# Substitutions in a minibinder against a Clavibacter META domain-containing protein

The target is a META domain-containing protein from Clavibacter.

Target sequence: MHDVRGNWHLVAASDSGGDLGVGDALITMRVGGGAVSGRGPCNDYRGPIGDAGEGMLRAVVPGTLPCEDGGLEARYLQDLARVSSLEVHDGHLVAAGPDDVRLEYAERSRG

Starting minibinder: SKERMDEFEKYFESSPETPKFEKSWDKFAKGLSDEDQAKFAALWLKLAFPEENEEFADMYPEQGKQLAAKMKAERAAAQ

A model of the two together, with the target as the first chain:
Amino acid sequence: MHDVRGNWHLVAASDSGGDLGVGDALITMRVGGGAVSGRGPCNDYRGPIGDAGEGMLRAVVPGTLPCEDGGLEARYLQDLARVSSLEVHDGHLVAAGPDDVRLEYAERSRG
Amino acid sequence: SKERMDEFEKYFESSPETPKFEKSWDKFAKGLSDEDQAKFAALWLKLAFPEENEEFADMYPEQGKQLAAKMKAERAAAQ
């Protein structure tokens, strides 16, 4: 059993349309017992974690700041809402879902 | 319903783990007005990460409305 709880930052993201191109964006996810909280490309977001399977992060809700990022936030949140599993592989949190959705996070540095 | 919210807070605080949102909704929020359901959802979000509440304070009313709307849609679709 792998513990997915922790503070994570996004290092890779792709879906059936290819790489999201996150570049140097500081996108984060804190995973707690039953909820996530994080910083998206423009807005913070938070929501409950459902059971594994279809749409375990479907109920995540973002802030409402205007976002001129070429659509990155919308695509990230859409992919996040399709996530059906969260697992730790080789020290990375991997969020995966249908349509080749794969979000990979590294553990955040303390210092 | 203030009484329902107080009951929920006690339930949440007495739980060894974060209560699941869907179960909390079914137990405490069904049958409430739209406004009270949005307040319930905002309260759940606030209680889930209390150490971040100062950072997210301005977001909770709107996120509560969004989360409540999602849950209402899910429950309507399940009928």

All structures and binding outcomes described here are computational predictions, not measurements.

## Y60W and L67W

Introducing Y60W and L67W into the starting binder, the initial working design, is predicted to be strongly deleterious. In helix 4, binder Y60 originally rests against target R46, and binder L67 against target P48 and A59. The mutant cannot be reliably placed on the target. The bulky indoles may crowd the interface, although neither is tested separately.

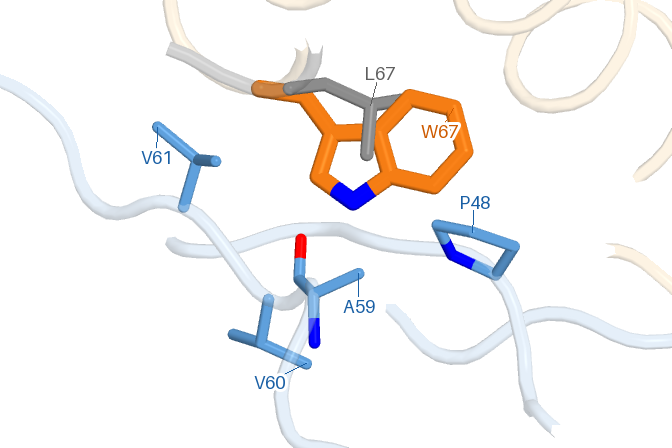
Binder L67W near target P48, A59, V60 and V61, with the old side chain in gray, the new one in orange and target residues in blue. Throughout, dashed lines are the polar contacts of just the one model drawn; some don't hold up in repeat predictions, and the text doesn't count them.

## Q63L

With Q63L, computed binding goes down. Binder Q63, in helix 4, contacts target V61 and P62 and hydrogen-bonds to the P62 backbone, whereas leucine retains only the V61 contact. The binder shifts: its L45 reaches target G47, but its T18 and Q66 lose hydrogen bonds to the target backbone. The glutamine amide may help position this version of the binder, which remains the working design.

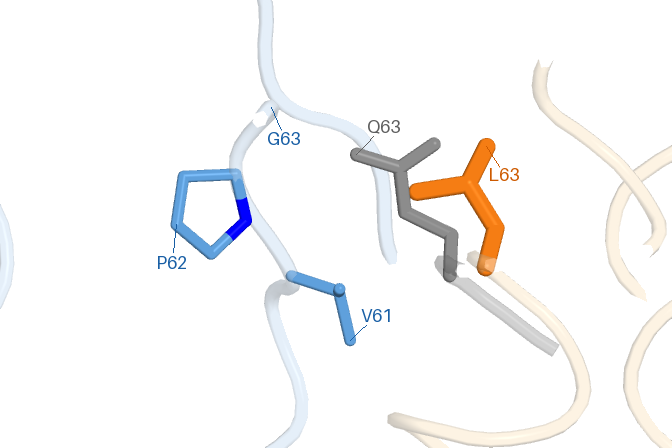
Binder Q63L beside target V61, P62 and G63.

## E51I, N53W and K70L

The modelled interface deteriorates sharply with E51I, N53W and K70L, all in helix 4. Binder E51 normally forms a salt bridge with target R30, while binder N53 has no stable partner. Binder K70 lies along target A59 and V61 and hydrogen-bonds to the R58 backbone. Hydrophobic replacements cannot supply these polar interactions, which may explain why the mutant has no well-defined binding mode.

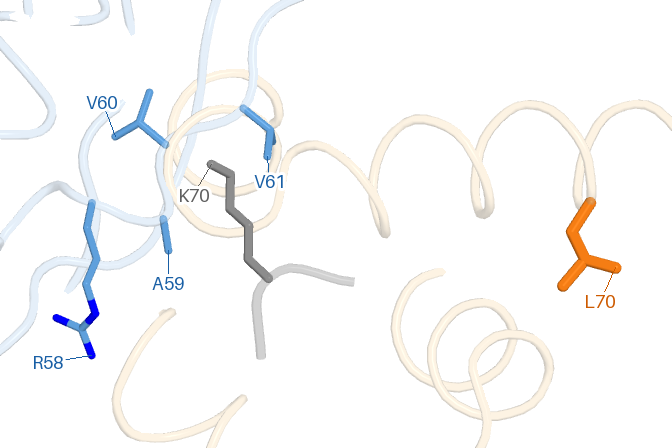
Binder K70L, superimposed on the earlier pose, with target R58, A59, V60 and V61.

## E74W

On its own, E74W is predicted to be highly deleterious. Binder E74, in helix 4, lies against target R58 and forms a salt bridge with it; with tryptophan, the binder's placement becomes uncertain. The loss of the negative charge, the added bulk or both could be responsible.

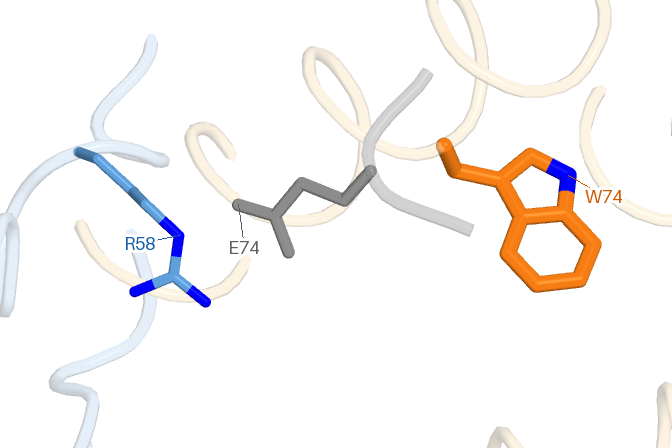
Binder E74W, overlaid on the earlier pose, next to target R58.

## K20D, Q66K and E74A

Computed binding falls steeply for the mutant carrying K20D, Q66K and E74A. Binder loop residue K20 only grazes target I49, whereas binder Q66 contacts target V61 and hydrogen-bonds to the P62 backbone. No dependable complex emerges after substitution. Alanine cannot maintain the salt bridge to target R58, a plausible cost, but the other substitutions may also contribute.

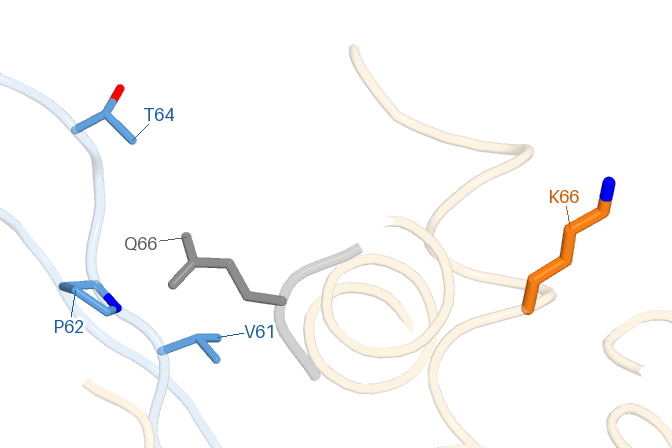
Binder Q66K, superimposed on the earlier pose, with target V61, P62 and T64.

## T18L and A48M

Together, T18L and A48M make the modelled interface deteriorate severely. Binder loop residue T18 hydrogen-bonds to the backbone of target G33, and binder A48, in helix 3, sits just within reach of target A35. The mutant's orientation is unresolved. Leucine lacks the threonine hydroxyl, and methionine may need more room than the alanine site offers.

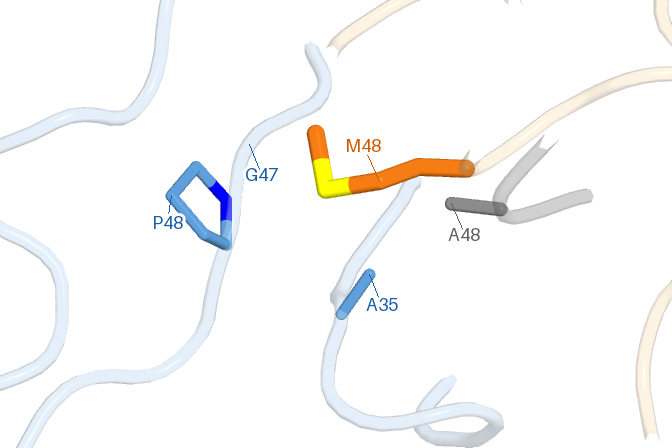
Binder A48M near target A35, G47 and P48.

## F49W and L67H

The pairing of F49W with L67H is predicted to be strongly deleterious. From a binder loop, F49 covers target strand residues A35, V36, S37 and R46, while binder L67 meets the nonpolar target residues P48 and A59. The mutant cannot be positioned with confidence. A larger ring at 49 or a more polar one at 67 may fit these surfaces poorly.

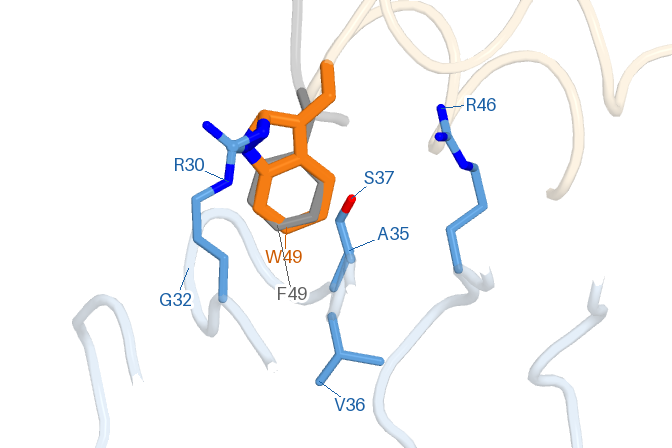
Binder F49W among target R30, G32, A35, V36, S37 and R46.

## F49H

F49H alone sends computed binding far down. The broad contact between binder F49 and the target strands gives way to an ill-defined complex. Histidine is smaller and more polar than phenylalanine, so the result suggests that this site needs a hydrophobic ring face. The starting sequence is still the working design.

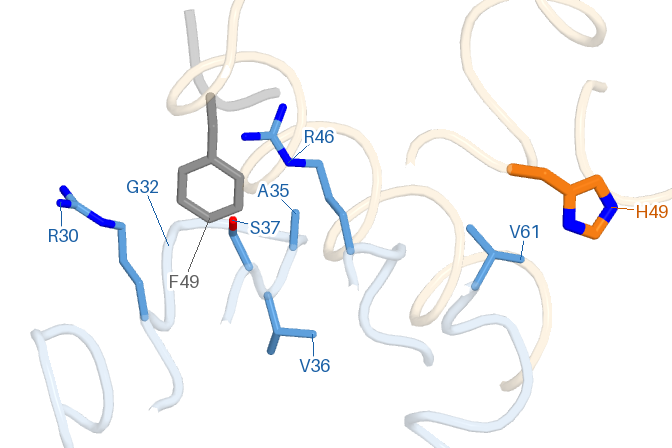
Binder F49H, overlaid on the earlier pose, with target residues including R30, A35, V36, S37 and R46.

## E3S and K20S

The combination of E3S and K20S is predicted to be beneficial. Binder E3, in helix 1, has no persistent target contact, binder K20 only brushes target I49, and neither serine engages the target steadily. Direct contacts therefore do not explain the gain. Both substitutions enter the working design.

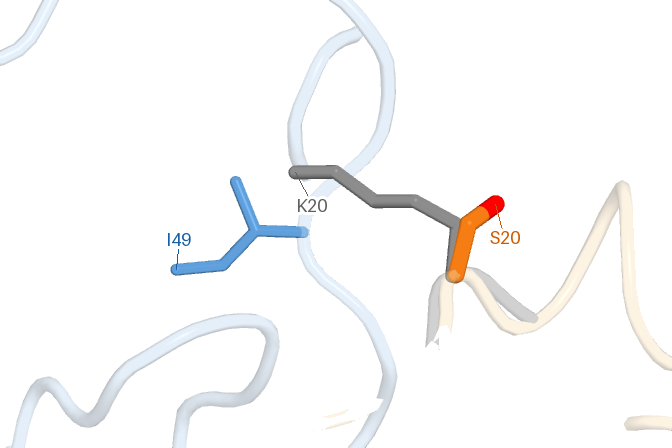
Binder K20S near target I49.

## Q63L in the E3S/K20S background

In this background, Q63L makes computed binding go up. Binder Q63 now touches target R46 as well as V61 and P62, with hydrogen bonds to R46 and the P62 backbone. Leucine gives up those bonds but stays against the same residues, and binder T18 gains a close contact with target G33.

Leucine plausibly suits the nonpolar surface formed by the valine, the proline and the arginine's aliphatic stem. It does not reach target R46 in the earlier Q63L mutant, which may account for the opposite outcomes. Q63L is carried forward.

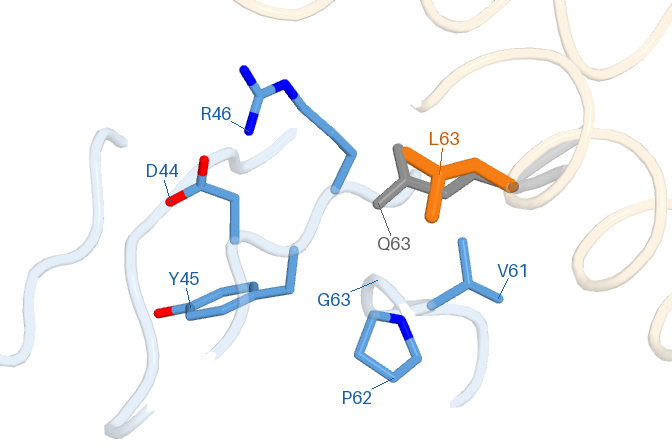
Binder Q63L with target D44, Y45, R46, V61, P62 and G63.

## N53D and Q66R

With N53D and Q66R, the modelled interface deteriorates markedly. Little changes locally: binder position 53 still lacks a stable partner, and binder R66 preserves the contact with target V61 and the hydrogen bond to the P62 backbone. Elsewhere, binder E51 loses its salt bridge to target R30, and binder E62 separates from target T64. The new charges may thus act indirectly. Neither is retained.

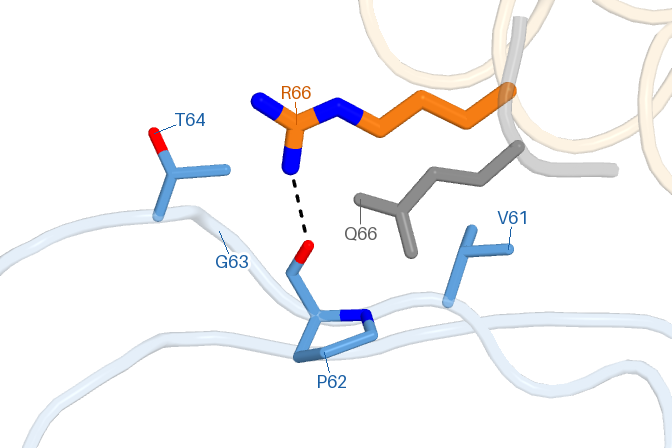
Binder Q66R beside target V61, P62, G63 and T64.

## W44Y and E74L

The mutant bearing W44Y and E74L shows a large drop in computed binding. Binder W44, in helix 3, spans target A35 and P48, but tyrosine reaches only P48. Binder L74 touches target R58 without replacing the salt bridge. The binder also moves, and its T18 loses the hydrogen bond to target G33. Reduced nonpolar coverage and lost charge pairing may both matter.

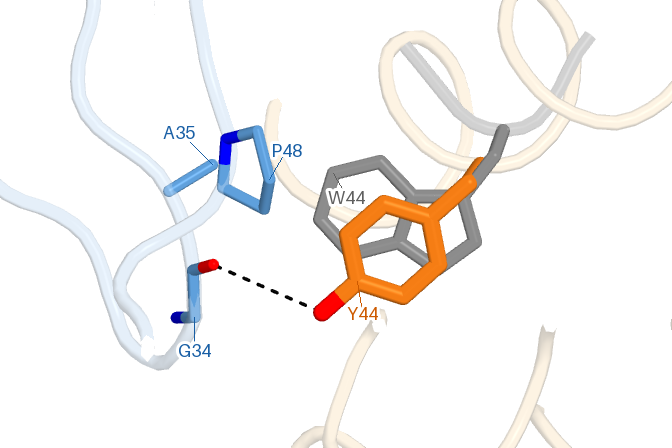
Binder W44Y near target G34, A35 and P48.

## F21W, E51Y and L63R

Combining F21W, E51Y and L63R is predicted to be highly deleterious. In the working design, binder F21 in helix 2 meets target P48, binder E51 pairs with target R30, and binder L63 nestles against target R46, V61 and P62. No reliable arrangement is found for the mutant. Possible causes include crowding at target P48, loss of the salt bridge and repulsion between the new arginine and target R46.

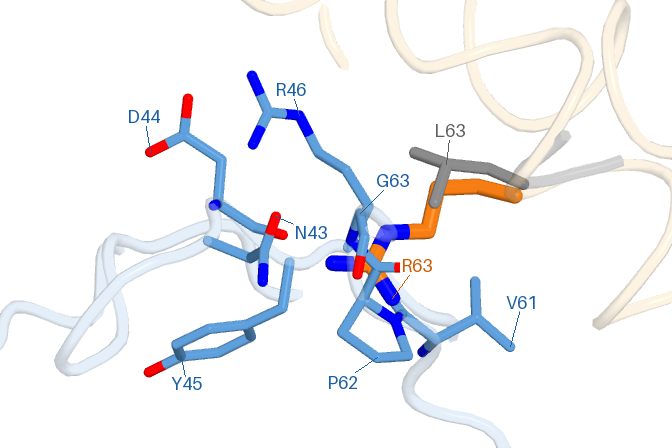
Binder L63R, superimposed on the earlier pose, with target residues including D44, R46, V61 and P62.

## F56V

F56V is predicted to be roughly neutral. Binder F56, in helix 4, lies against target D44 and R46, and valine keeps only the latter contact. Binder T18, L45 and F49 also lose packing against target G33, R46 and R30, respectively. These contacts appear dispensable here, but with no clear gain the working design keeps phenylalanine.

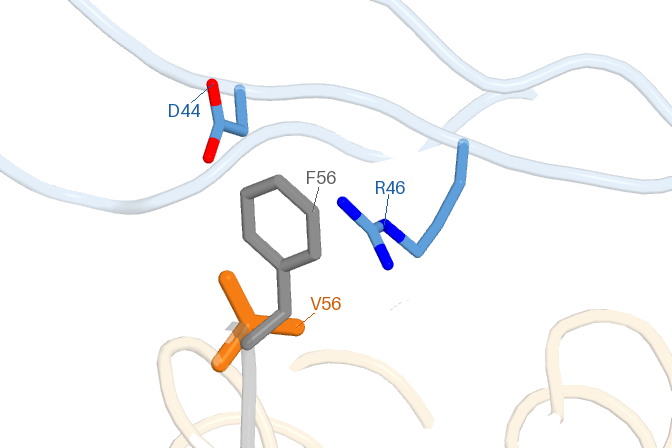
Binder F56V beside target D44 and R46.

## F49W, Q66K and E74A

Computed binding goes down sharply when F49W, Q66K and E74A are combined. Binder F49 by now contacts target R30, G32, A35, V36 and S37, while binder Q66 bonds to the target P62 backbone and binder E74 pairs with target R58. The mutant's position on the target is uncertain. Each substitution has appeared in an earlier unfavorable combination, but none is tested alone, so their shares are unknown.

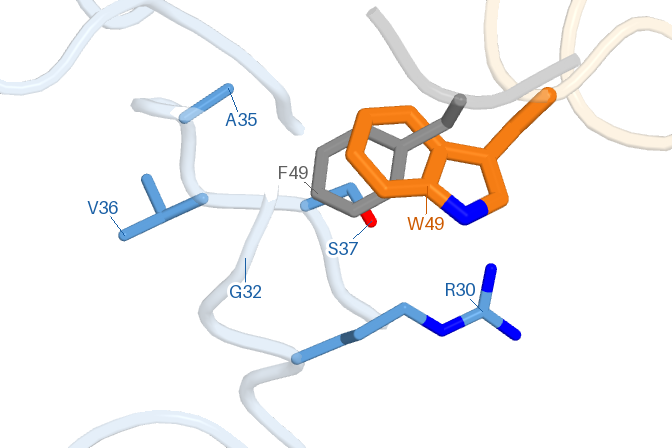
Binder F49W with target R30, G32, A35, V36 and S37.

## K46Q, E52D and Y60Q

With K46Q, E52D and Y60Q, the modelled interface improves. Binder E52, in helix 4, forms salt bridges with target R30 and R46 and a hydrogen bond with target S37. The shorter aspartate gives up the R46 bridge, keeps the other interactions and settles against R30. Binder position 46, in helix 3, gains a marginal contact with target R46, and binder position 60 remains at the fringe of that arginine.

Nearby, binder F49 adds a contact with target V31 and a backbone hydrogen bond to target R46, and binder F56 reaches target S37, although binder T18 releases target G33. A closer fit over the strands may underlie the gain, which cannot be assigned to any one substitution. All three are kept.

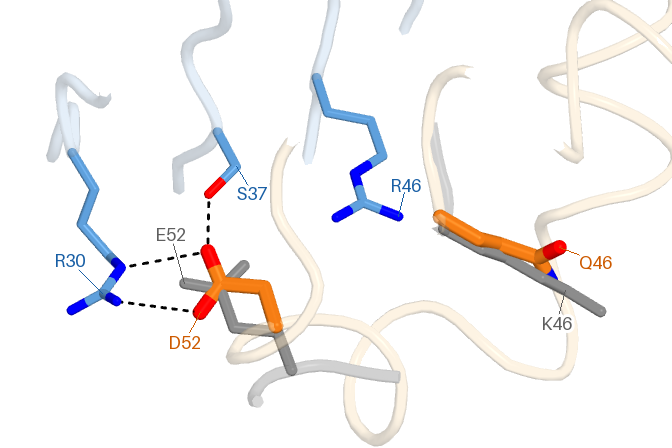
Binder E52D and K46Q with target R30, S37 and R46.

## The design with E3S, K20S, K46Q, E52D, Y60Q and Q63L

The best design overall carries these six substitutions. Its predicted binding is far better than that of the starting binder, and its interface is modelled with confidence.

Final sequence: SKSRMDEFEKYFESSPETPSFEKSWDKFAKGLSDEDQAKFAALWLQLAFPEDNEEFADMQPELGKQLAAKMKAERAAAQ

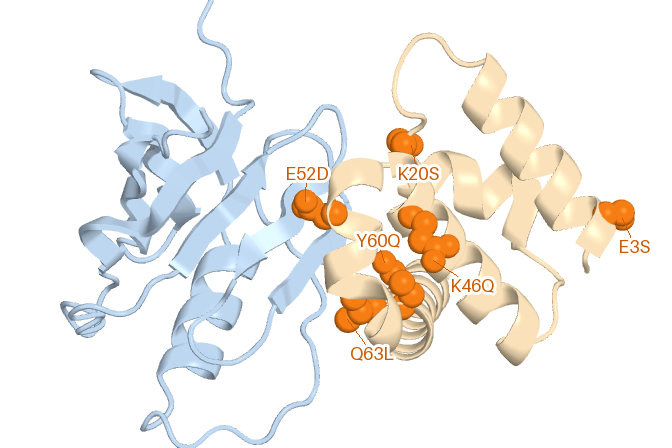
The whole final complex, with the target in pale blue, the binder in pale orange and side chains that differ from the start as orange spheres.

## What the predictions favor

The predictions favor a hydrophobic center of well-fitted side chains. Binder F49 covers the target surface around A35 to S37, and binder F21, W44 and L67 gather around target P48. Leucine is favored at binder position 63 in the background where it reaches target R46 as well as V61 and P62. Binder position 56 tolerates the smaller valine.

Around this center, the favored binder meets target arginines with acidic groups: binder E51 and D52 pair with target R30, and binder E22 and E74 with target R58. Binder Q66 and K70 supply hydrogen bonds to the target backbone at P62 and R58.

The clearest substitutions to avoid in the binder are histidine at 49 and tryptophan at 74. Evidence from combined substitutions also argues, less directly, against enlarging the central hydrophobic residues, removing the acids at 51 and 74, or placing positive charge at 63 or 66.